# A nanobody against archaeal ribosomal protein uL5

The target is the archaeal large ribosomal subunit protein uL5.

Target sequence: MYIDEDEKEQVFFTEEQKEEVFKKWNSNPMLKPKISKVTVNMAVGASGERLSNAMAILESITGQLPVQCNAKKTIREFGIRKNEPIAAKVTLRGEKASKFLQKAFDVMDHKLKYSSFDKLGNVSFGIKEHIELPETEYDPNLGIFGMDISITVERPGARIKRRHIYQSKIHKNHALDRLESIIYFNTKYNIKIVEKYVVQYY

Starting nanobody, numbered sequentially rather than by an antibody scheme: QVQLQESGGGLVEAGGSLRLSCLGSGLPGRLIAMGWFRQAPGKEREFVASINLSGSRINYADSVKGRFTISRDNAKNTVYLQMSSLKPEDTAVYYCAGLDIDDNRVWGQGTQVTVSS

The two are predicted to dock like this:
Amino acid sequence: MYIDEDEKEQVFFTEEQKEEVFKKWNSNPMLKPKISKVTVNMAVGASGERLSNAMAILESITGQLPVQCNAKKTIREFGIRKNEPIAAKVTLRGEKASKFLQKAFDVMDHKLKYSSFDKLGNVSFGIKEHIELPETEYDPNLGIFGMDISITVERPGARIKRRHIYQSKIHKNHALDRLESIIYFNTKYNIKIVEKYVVQYY
Amino acid sequence: QVQLQESGGGLVEAGGSLRLSCLGSGLPGRLIAMGWFRQAPGKEREFVASINLSGSRINYADSVKGRFTISRDNAKNTVYLQMSSLKPEDTAVYYCAGLDIDDNRVWGQGTQVTVSS
């Protein structure tokens, strides 16, 4: 299997599909997707100074105080103790989420893999080094951290339609899916889908 | 989604050395630790070595202590297993494993190591 480091843009929807989605959104605003939250994780794997530095960096790049994530159980093979703080996490909403996403998409050159979109339309991707973000300076006292960015996408009416009698009859048309999410990010954030070819050297 | 890809397996004579590599891709910011497990024919998968993301915590199975060394290159998002003084009992499929922040395990496809006597 060959893996090429060059990335090629792929088209995952036709103009007709895009037009159908826009007609759907224009006719019923409750069907237009929105970003519910953006979650940014910096996994560290241990408590201590490195986790404190990750907390400081995450607050600096997002403008919001993060929380520590604790291990849920002891996993002796990996040296993880229950309740040990092992990661820093922040959940962004509203304008803070939008501002952070603009920076993060700039790092990705507005390119995401198809696999970054799950079947429910949520989006996840990683940034290898936090200093790739615009307006971010390297601080040798804090170091460099990678991060995982998760975007939760939903329709505005998701909670209203949990009353399952009527909802089950229309769910496949109402449910947000990968294609609609791709179109949403393509049109609102100029995101293009790419598949990476990487040459493996063995 | 996190993907793990092993390399470096092969055939080696007893007393020899091999270096296994595991490249992580996808969402590397979700992993808190990585490690190696192995499975010999007819046996259950067993722990070999692990390292947390910062490199501050390293664990080895008793059967490999002093012979195997796990290390991590954060710039390449790669974990290595340097195997020395190999024995026929080390013959197995070696799997890279990752542990994410939600306690889920991620597995590679495995690489065969065969130690001839």

Every structure and outcome here reflects how a prediction model sees the interface, and none comes from an experiment.

## CDR1 and the CDR3 loop

Gly29Tyr/Ala33Val is predicted to be damaging relative to the starting design, which serves as the template. Binder Gly29 makes a backbone hydrogen bond with target Ala43, whereas Tyr29 lies against target Gly126 and Lys128 and bonds through its backbone to Asp148. Val33 touches target Phe78 just as alanine does. Elsewhere, CDR3 gains contacts with target Lys72 and Ala87, but binder Arg105 loses its salt bridge to target Glu77, and binder Ile32 leaves target Ile80. These losses may outweigh the gains, and neither change is kept.

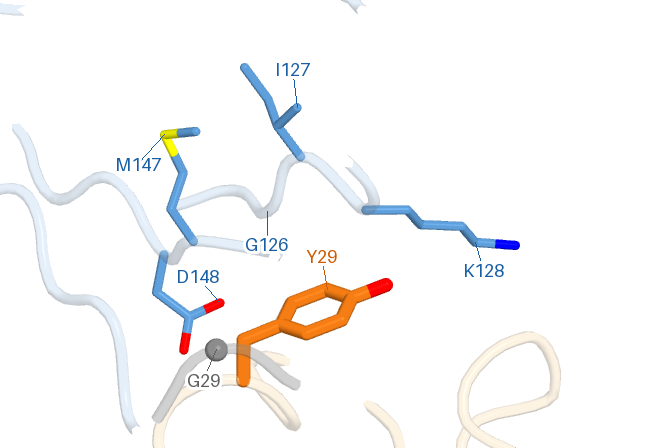
Gly29Tyr beside target Gly126, Lys128 and Asp148, with the old side chain in gray, the new one in orange and target residues in blue. Only one of the repeated predictions is pictured each time, with dashes for its possible hydrogen bonds; the discussion ignores those that don't recur across predictions.

The mutant Gly29Asp/Arg30Phe/Gly35His is computed to be strongly unfavorable, and the template stays. The model cannot place this nanobody reliably, so only the old contacts offer clues. Binder Arg30 forms a salt bridge with target Asp148, and removing that positive charge while adding an acid next door could turn attraction into repulsion. His35 also adds bulk where glycine only grazes target Phe78.

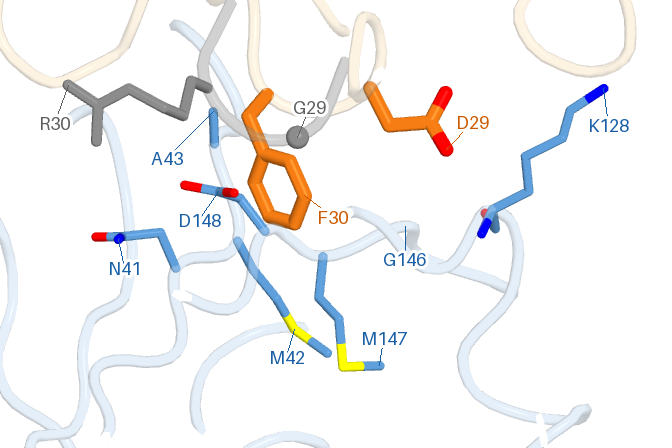
Gly29Asp and Arg30Phe, overlaid on the template's pose near target Ala43, Lys128 and Asp148.

Ile32Val/Asp103Leu is predicted to be advantageous and becomes the template. The smaller Val32 keeps target Gly45 and Ile86 as neighbors and trades Ile80 for Ala43. In CDR3, Leu103 retains the aspartate's contacts with target Lys73 and Ile75 and adds Ala71. Binder Asp103 has no salt bridge despite the nearby lysines, so a nonpolar side chain may better suit a surface that includes the hydrocarbon stem of target Lys73. The contributions of the two changes cannot be separated.

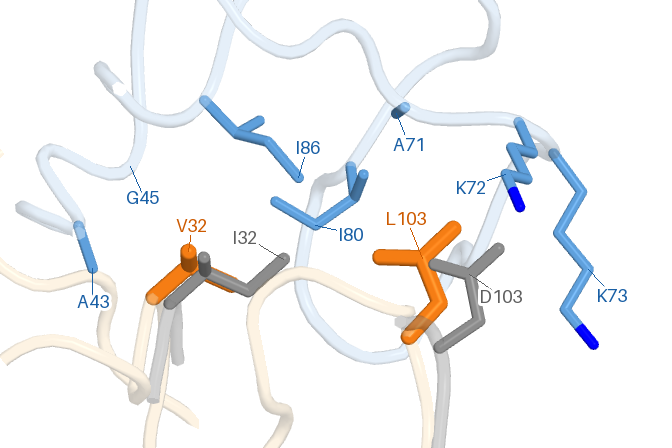
Ile32Val and Asp103Leu among target Ala43, Gly45, Ala71, Lys73 and Ile86.

With Gly29Leu/Ala33Tyr/Leu103Glu, the effect is predicted to be severely damaging, and nothing is carried forward. No dependable arrangement of the complex emerges. Glu103 puts a charge back beside target Ala71, Lys73 and Ile75, while the other changes enlarge small residues facing target Ala43 and Phe78. Crowding and a poorly accommodated charge are both plausible causes.

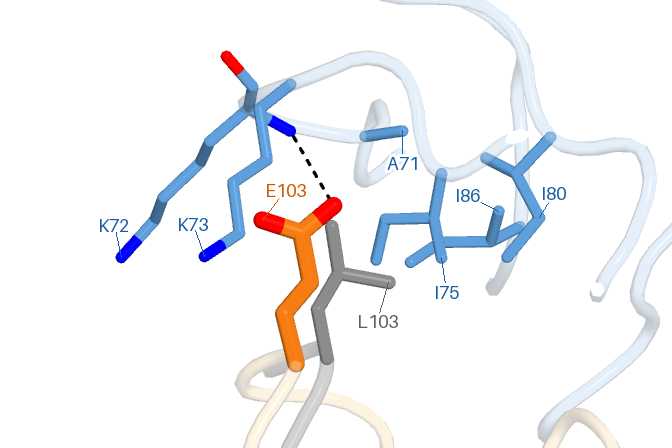
Leu103Glu with target Ala71, Lys72, Lys73 and Ile75.

## Around target Ile75 and Ile80

Asn52Lys/Leu103Ala is computed to be unfavorable and is set aside. Binder Asn52 only brushes target Gly45, but Lys52 hydrogen-bonds to that backbone, rests on target Gly79 and Ile80, and forms a salt bridge with Glu84. Binder Arg57 loses its own bridge to Glu84, so the new ion pair may be no net gain. Meanwhile, Ala103 reaches target Lys73 but no longer Ala71 or Ile75, which suggests a cost in nonpolar packing.

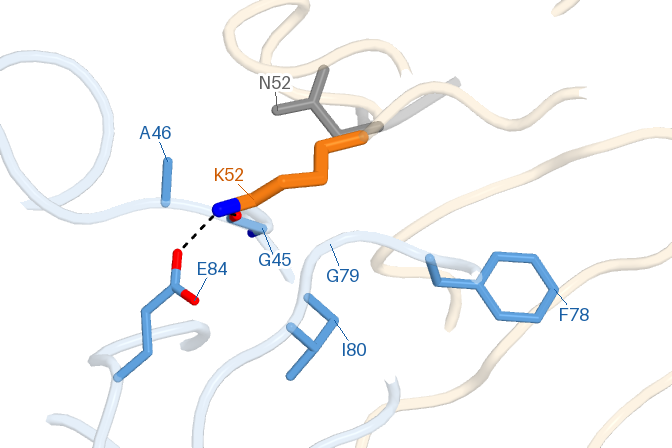
Asn52Lys near target Gly45, Gly79, Ile80 and Glu84.

The pair Gly26Arg/Leu99Ile is predicted to be tolerated, with no clear difference, so the template is unchanged. Ile99 preserves leucine's contacts with target Ile75 and Phe78, and both it and binder Leu103 now reach target Ile80. Arg26 replaces a glycine at the edge of target Gly126 and brings a positive charge near target Lys113. Added packing and repulsion may cancel, or both may matter little.

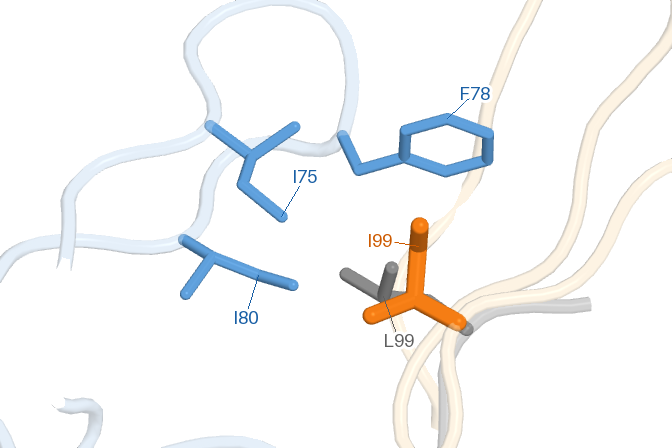
Leu99Ile facing target Ile75, Phe78 and Ile80.

Gly29Leu/Leu99Tyr is computed to be favorable, and both changes enter the template. Leu29 exchanges glycine's backbone bond with target Ala43 for one to Asp148 and leans on Lys128. Tyr99 covers target Ile75 and Phe78 and extends to Ile80, which binder Ala33 and Leu103 also reach. Fuller coverage of this hydrophobic patch may help, although Ile99 also touches Ile80 in a mutant with no net benefit. The result suggests that Leu29 alone does not account for the poor showing of Gly29Leu/Ala33Tyr/Leu103Glu.

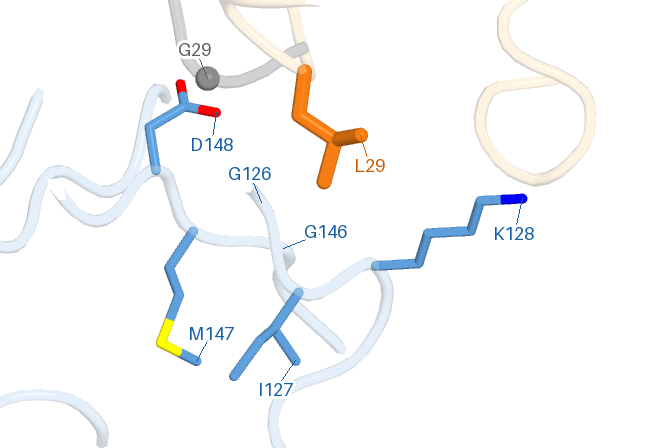
Gly29Leu near target Gly126, Lys128 and Asp148, with the earlier binder superimposed on the new pose.

## Target Asn41, Lys72 and their neighbors

The triple mutant Met34Glu/Leu53Lys/Ile101Thr is predicted to be advantageous and takes over as the template. Binder Ile101 simply lies against target Asn41, Ala43 and Ala87, whereas Thr101 hydrogen-bonds to Asn41 and touches Cys69 and Ala87. Threonine offers both a hydroxyl and a methyl group, which plausibly suits this partly polar site.

The other changes may also contribute, though their contacts stay the same: Lys53 meets target Ala43 and Val44, and Glu34 hardly reaches Phe78. In CDR1, Arg30 regains its salt bridge to target Asp148, while Leu29 gives up target Lys128 and Asp148 and picks up Met147.

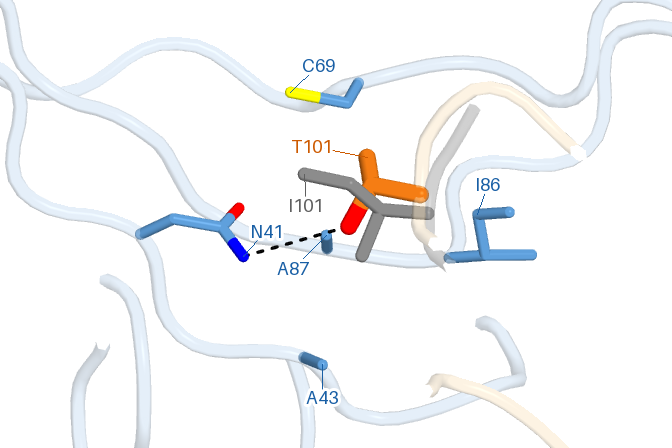
Ile101Thr beside target Asn41, Ala43, Cys69 and Ala87.

Leu31Ile/Asp102Asn is computed to be neutral and is not adopted. Either side chain at binder position 31 makes only glancing contact with target Ala43. Asn102 stays against target Lys72 but cannot form the aspartate's salt bridge. That ion pair therefore seems to contribute little, as is common when water competes for surface charges.

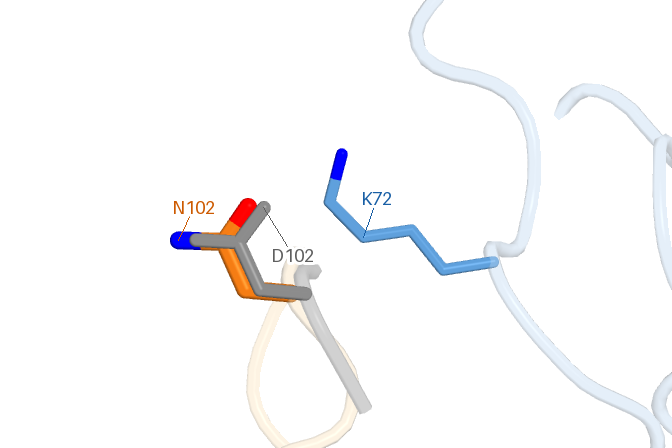
Asp102Asn next to target Lys72.

Combining Arg30Tyr/Ala97Val/Leu103Glu is predicted to be highly damaging, and the template stands. The mutant's placement is too uncertain for its contacts to be read. In the template, Arg30 hydrogen-bonds to target Ser124 and pairs with Asp148, Leu103 sits against target Ala71, Lys73 and Ile80, and Ala97 is peripheral. Both Glu103 and an aromatic residue at position 30 now recur in large setbacks, which makes each suspect without isolating either.

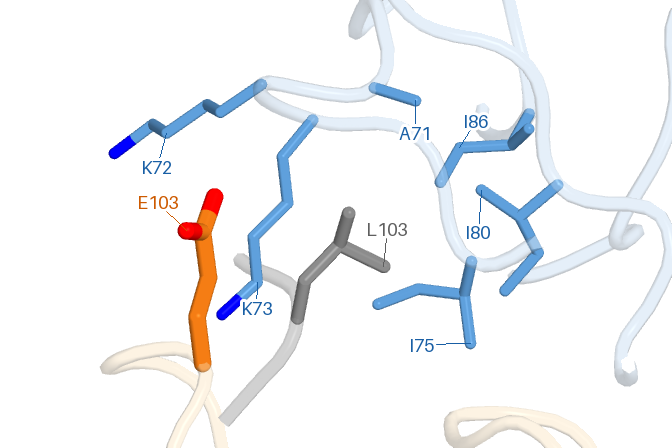
Leu103Glu, overlaid on the template's pose among target Ala71, Lys73, Ile75 and Ile80.

## The surface around target Phe78

Arg30Gln/Ala33Tyr is computed to be unfavorable, so neither change is retained. Gln30 lies along target Gly146, Met147 and Asp148 and makes a backbone hydrogen bond to the last, but it lacks arginine's salt bridge and its bond to target Ser124. Tyr33 keeps target Phe78, adds Ile80 and bonds to the backbone of Gly45. These new contacts may fail to repay the loss of arginine's interactions, or the large ring may fit less comfortably than alanine.

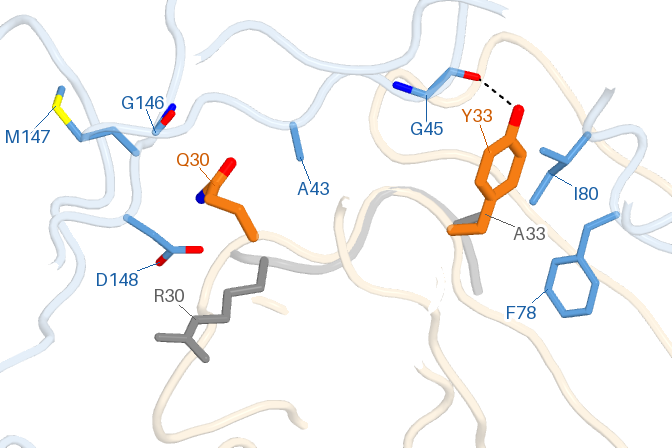
Arg30Gln and Ala33Tyr with target Gly45, Phe78, Ile80, Met147 and Asp148.

For Asn59His/Tyr99Gly, the effect is predicted to be damaging, leaving the template in place. Binder position 59 only skims target residues 77 to 79 with either side chain. Gly99, however, loses target Ile75 and nearly all contact with Phe78, and the binder's framework residues Phe37 and Phe47 also part from Phe78. Although binder Leu103 picks up target Ile75 and Ile86, the likeliest reading is that removing the tyrosine loosens an aromatic cluster.

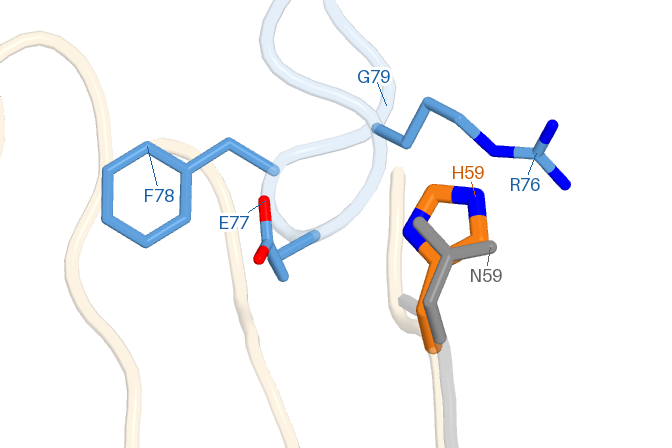
Asn59His alongside target Arg76, Glu77, Phe78 and Gly79.

Ser50Asn/Thr101Asn is computed to be very unfavorable and is dropped. In the template, Ser50 bonds to the backbone of target Glu77 and touches Phe78, while Thr101 bonds to target Asn41. The mutant docks differently, with Asn50 bonding to target Glu15 and the backbone of Asn101 to target Lys188. One or both amides may be unable to stand in for a compact hydroxyl side chain at the original site.

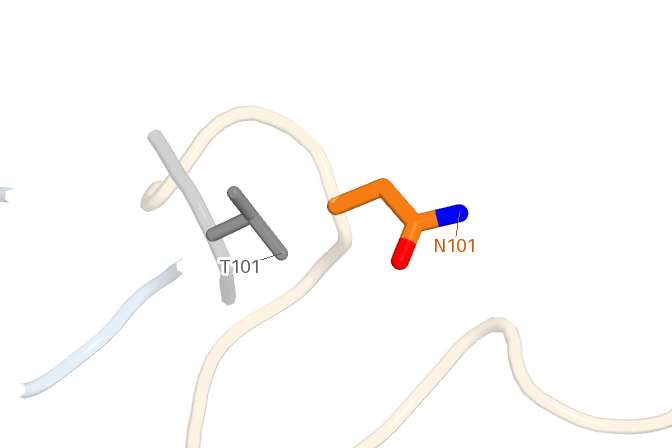
Thr101Asn, with the earlier binder superimposed on the mutant's pose and no target residue near enough to draw.

## CDR1 and target residues 124 to 128

The mutant Leu27Asp/Ser54Asp/Thr101Gly is predicted to be damaging and does not replace the template. Binder Leu27 rests on target Ser124 and Phe125, whereas Asp27 sits close to the like charge of target Asp148. Asp54 gains a salt bridge with target Arg50 but loses serine's backbone bond to Val44. Gly101 gives up the hydrogen bond to target Asn41 and the contacts with Cys69 and Ala87. The new ion pair apparently cannot offset the rest.

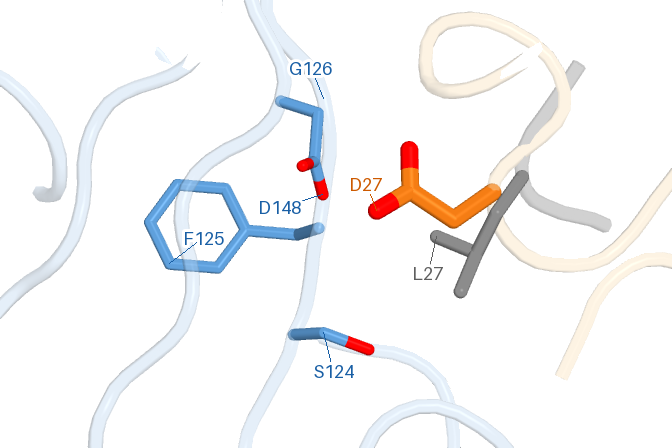
Leu27Asp near target Ser124, Phe125, Gly126 and Asp148.

Leu29Ile/Ser50Tyr is computed to be sharply unfavorable, and the template is retained. The model finds no trustworthy binding mode. Isoleucine branches closer to the backbone and may disturb the fit of binder position 29 against target Gly126, Ile127 and Met147. Tyr50 puts a large ring where serine tucks against target Glu77 and Phe78. Both mutants that enlarge Ser50 fare very badly, which suggests limited room, though each carries a second change.

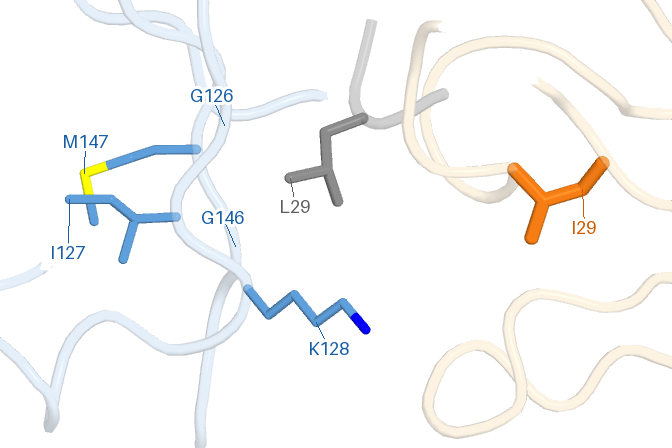
Leu29Ile, overlaid on the template's pose beside target Gly126, Ile127 and Met147.

## The whole interface

The best design carries Gly29Leu/Ile32Val/Met34Glu/Leu53Lys/Leu99Tyr/Ile101Thr/Asp103Leu. It is computed to be far more favorable than the starting nanobody, and its interface is predicted with confidence.

Final sequence: QVQLQESGGGLVEAGGSLRLSCLGSGLPLRLVAEGWFRQAPGKEREFVASINKSGSRINYADSVKGRFTISRDNAKNTVYLQMSSLKPEDTAVYYCAGYDTDLNRVWGQGTQVTVSS

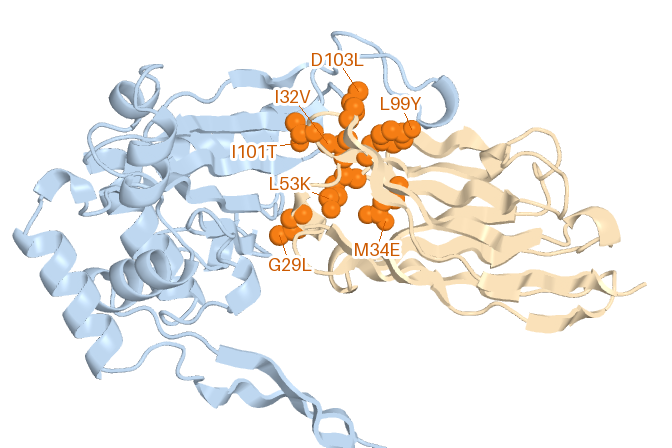
The final complex, with the target in pale blue, the binder in pale orange and side chains that differ from the start as orange spheres.

The predictions favor a binder that surrounds target Phe78 with Ala33, Phe37, Phe47 and a bulky residue at 99, here tyrosine. Nonpolar side chains extend the interface: Leu103 against target Ala71, Lys73 and Ile80, Val32 against target Ala43 and Ile86, and Leu27 and Leu29 along target residues 124 to 127.

The favored polar contacts pair binder Arg30 with target Asp148, Thr101 with target Asn41, and a small Ser50 with the backbone of target Glu77. Binder Ser54 and Arg57 hold target Val44 and Glu84 respectively, while the charge at binder position 102 appears dispensable.

Because every mutant combines changes, the warnings for individual positions remain inferences. The predictions argue against acids at binder positions 27, 29 and 103, replacing Arg30, enlarging Ala33 or Ser50, and trimming positions 99, 101 or 103 to the smallest side chains.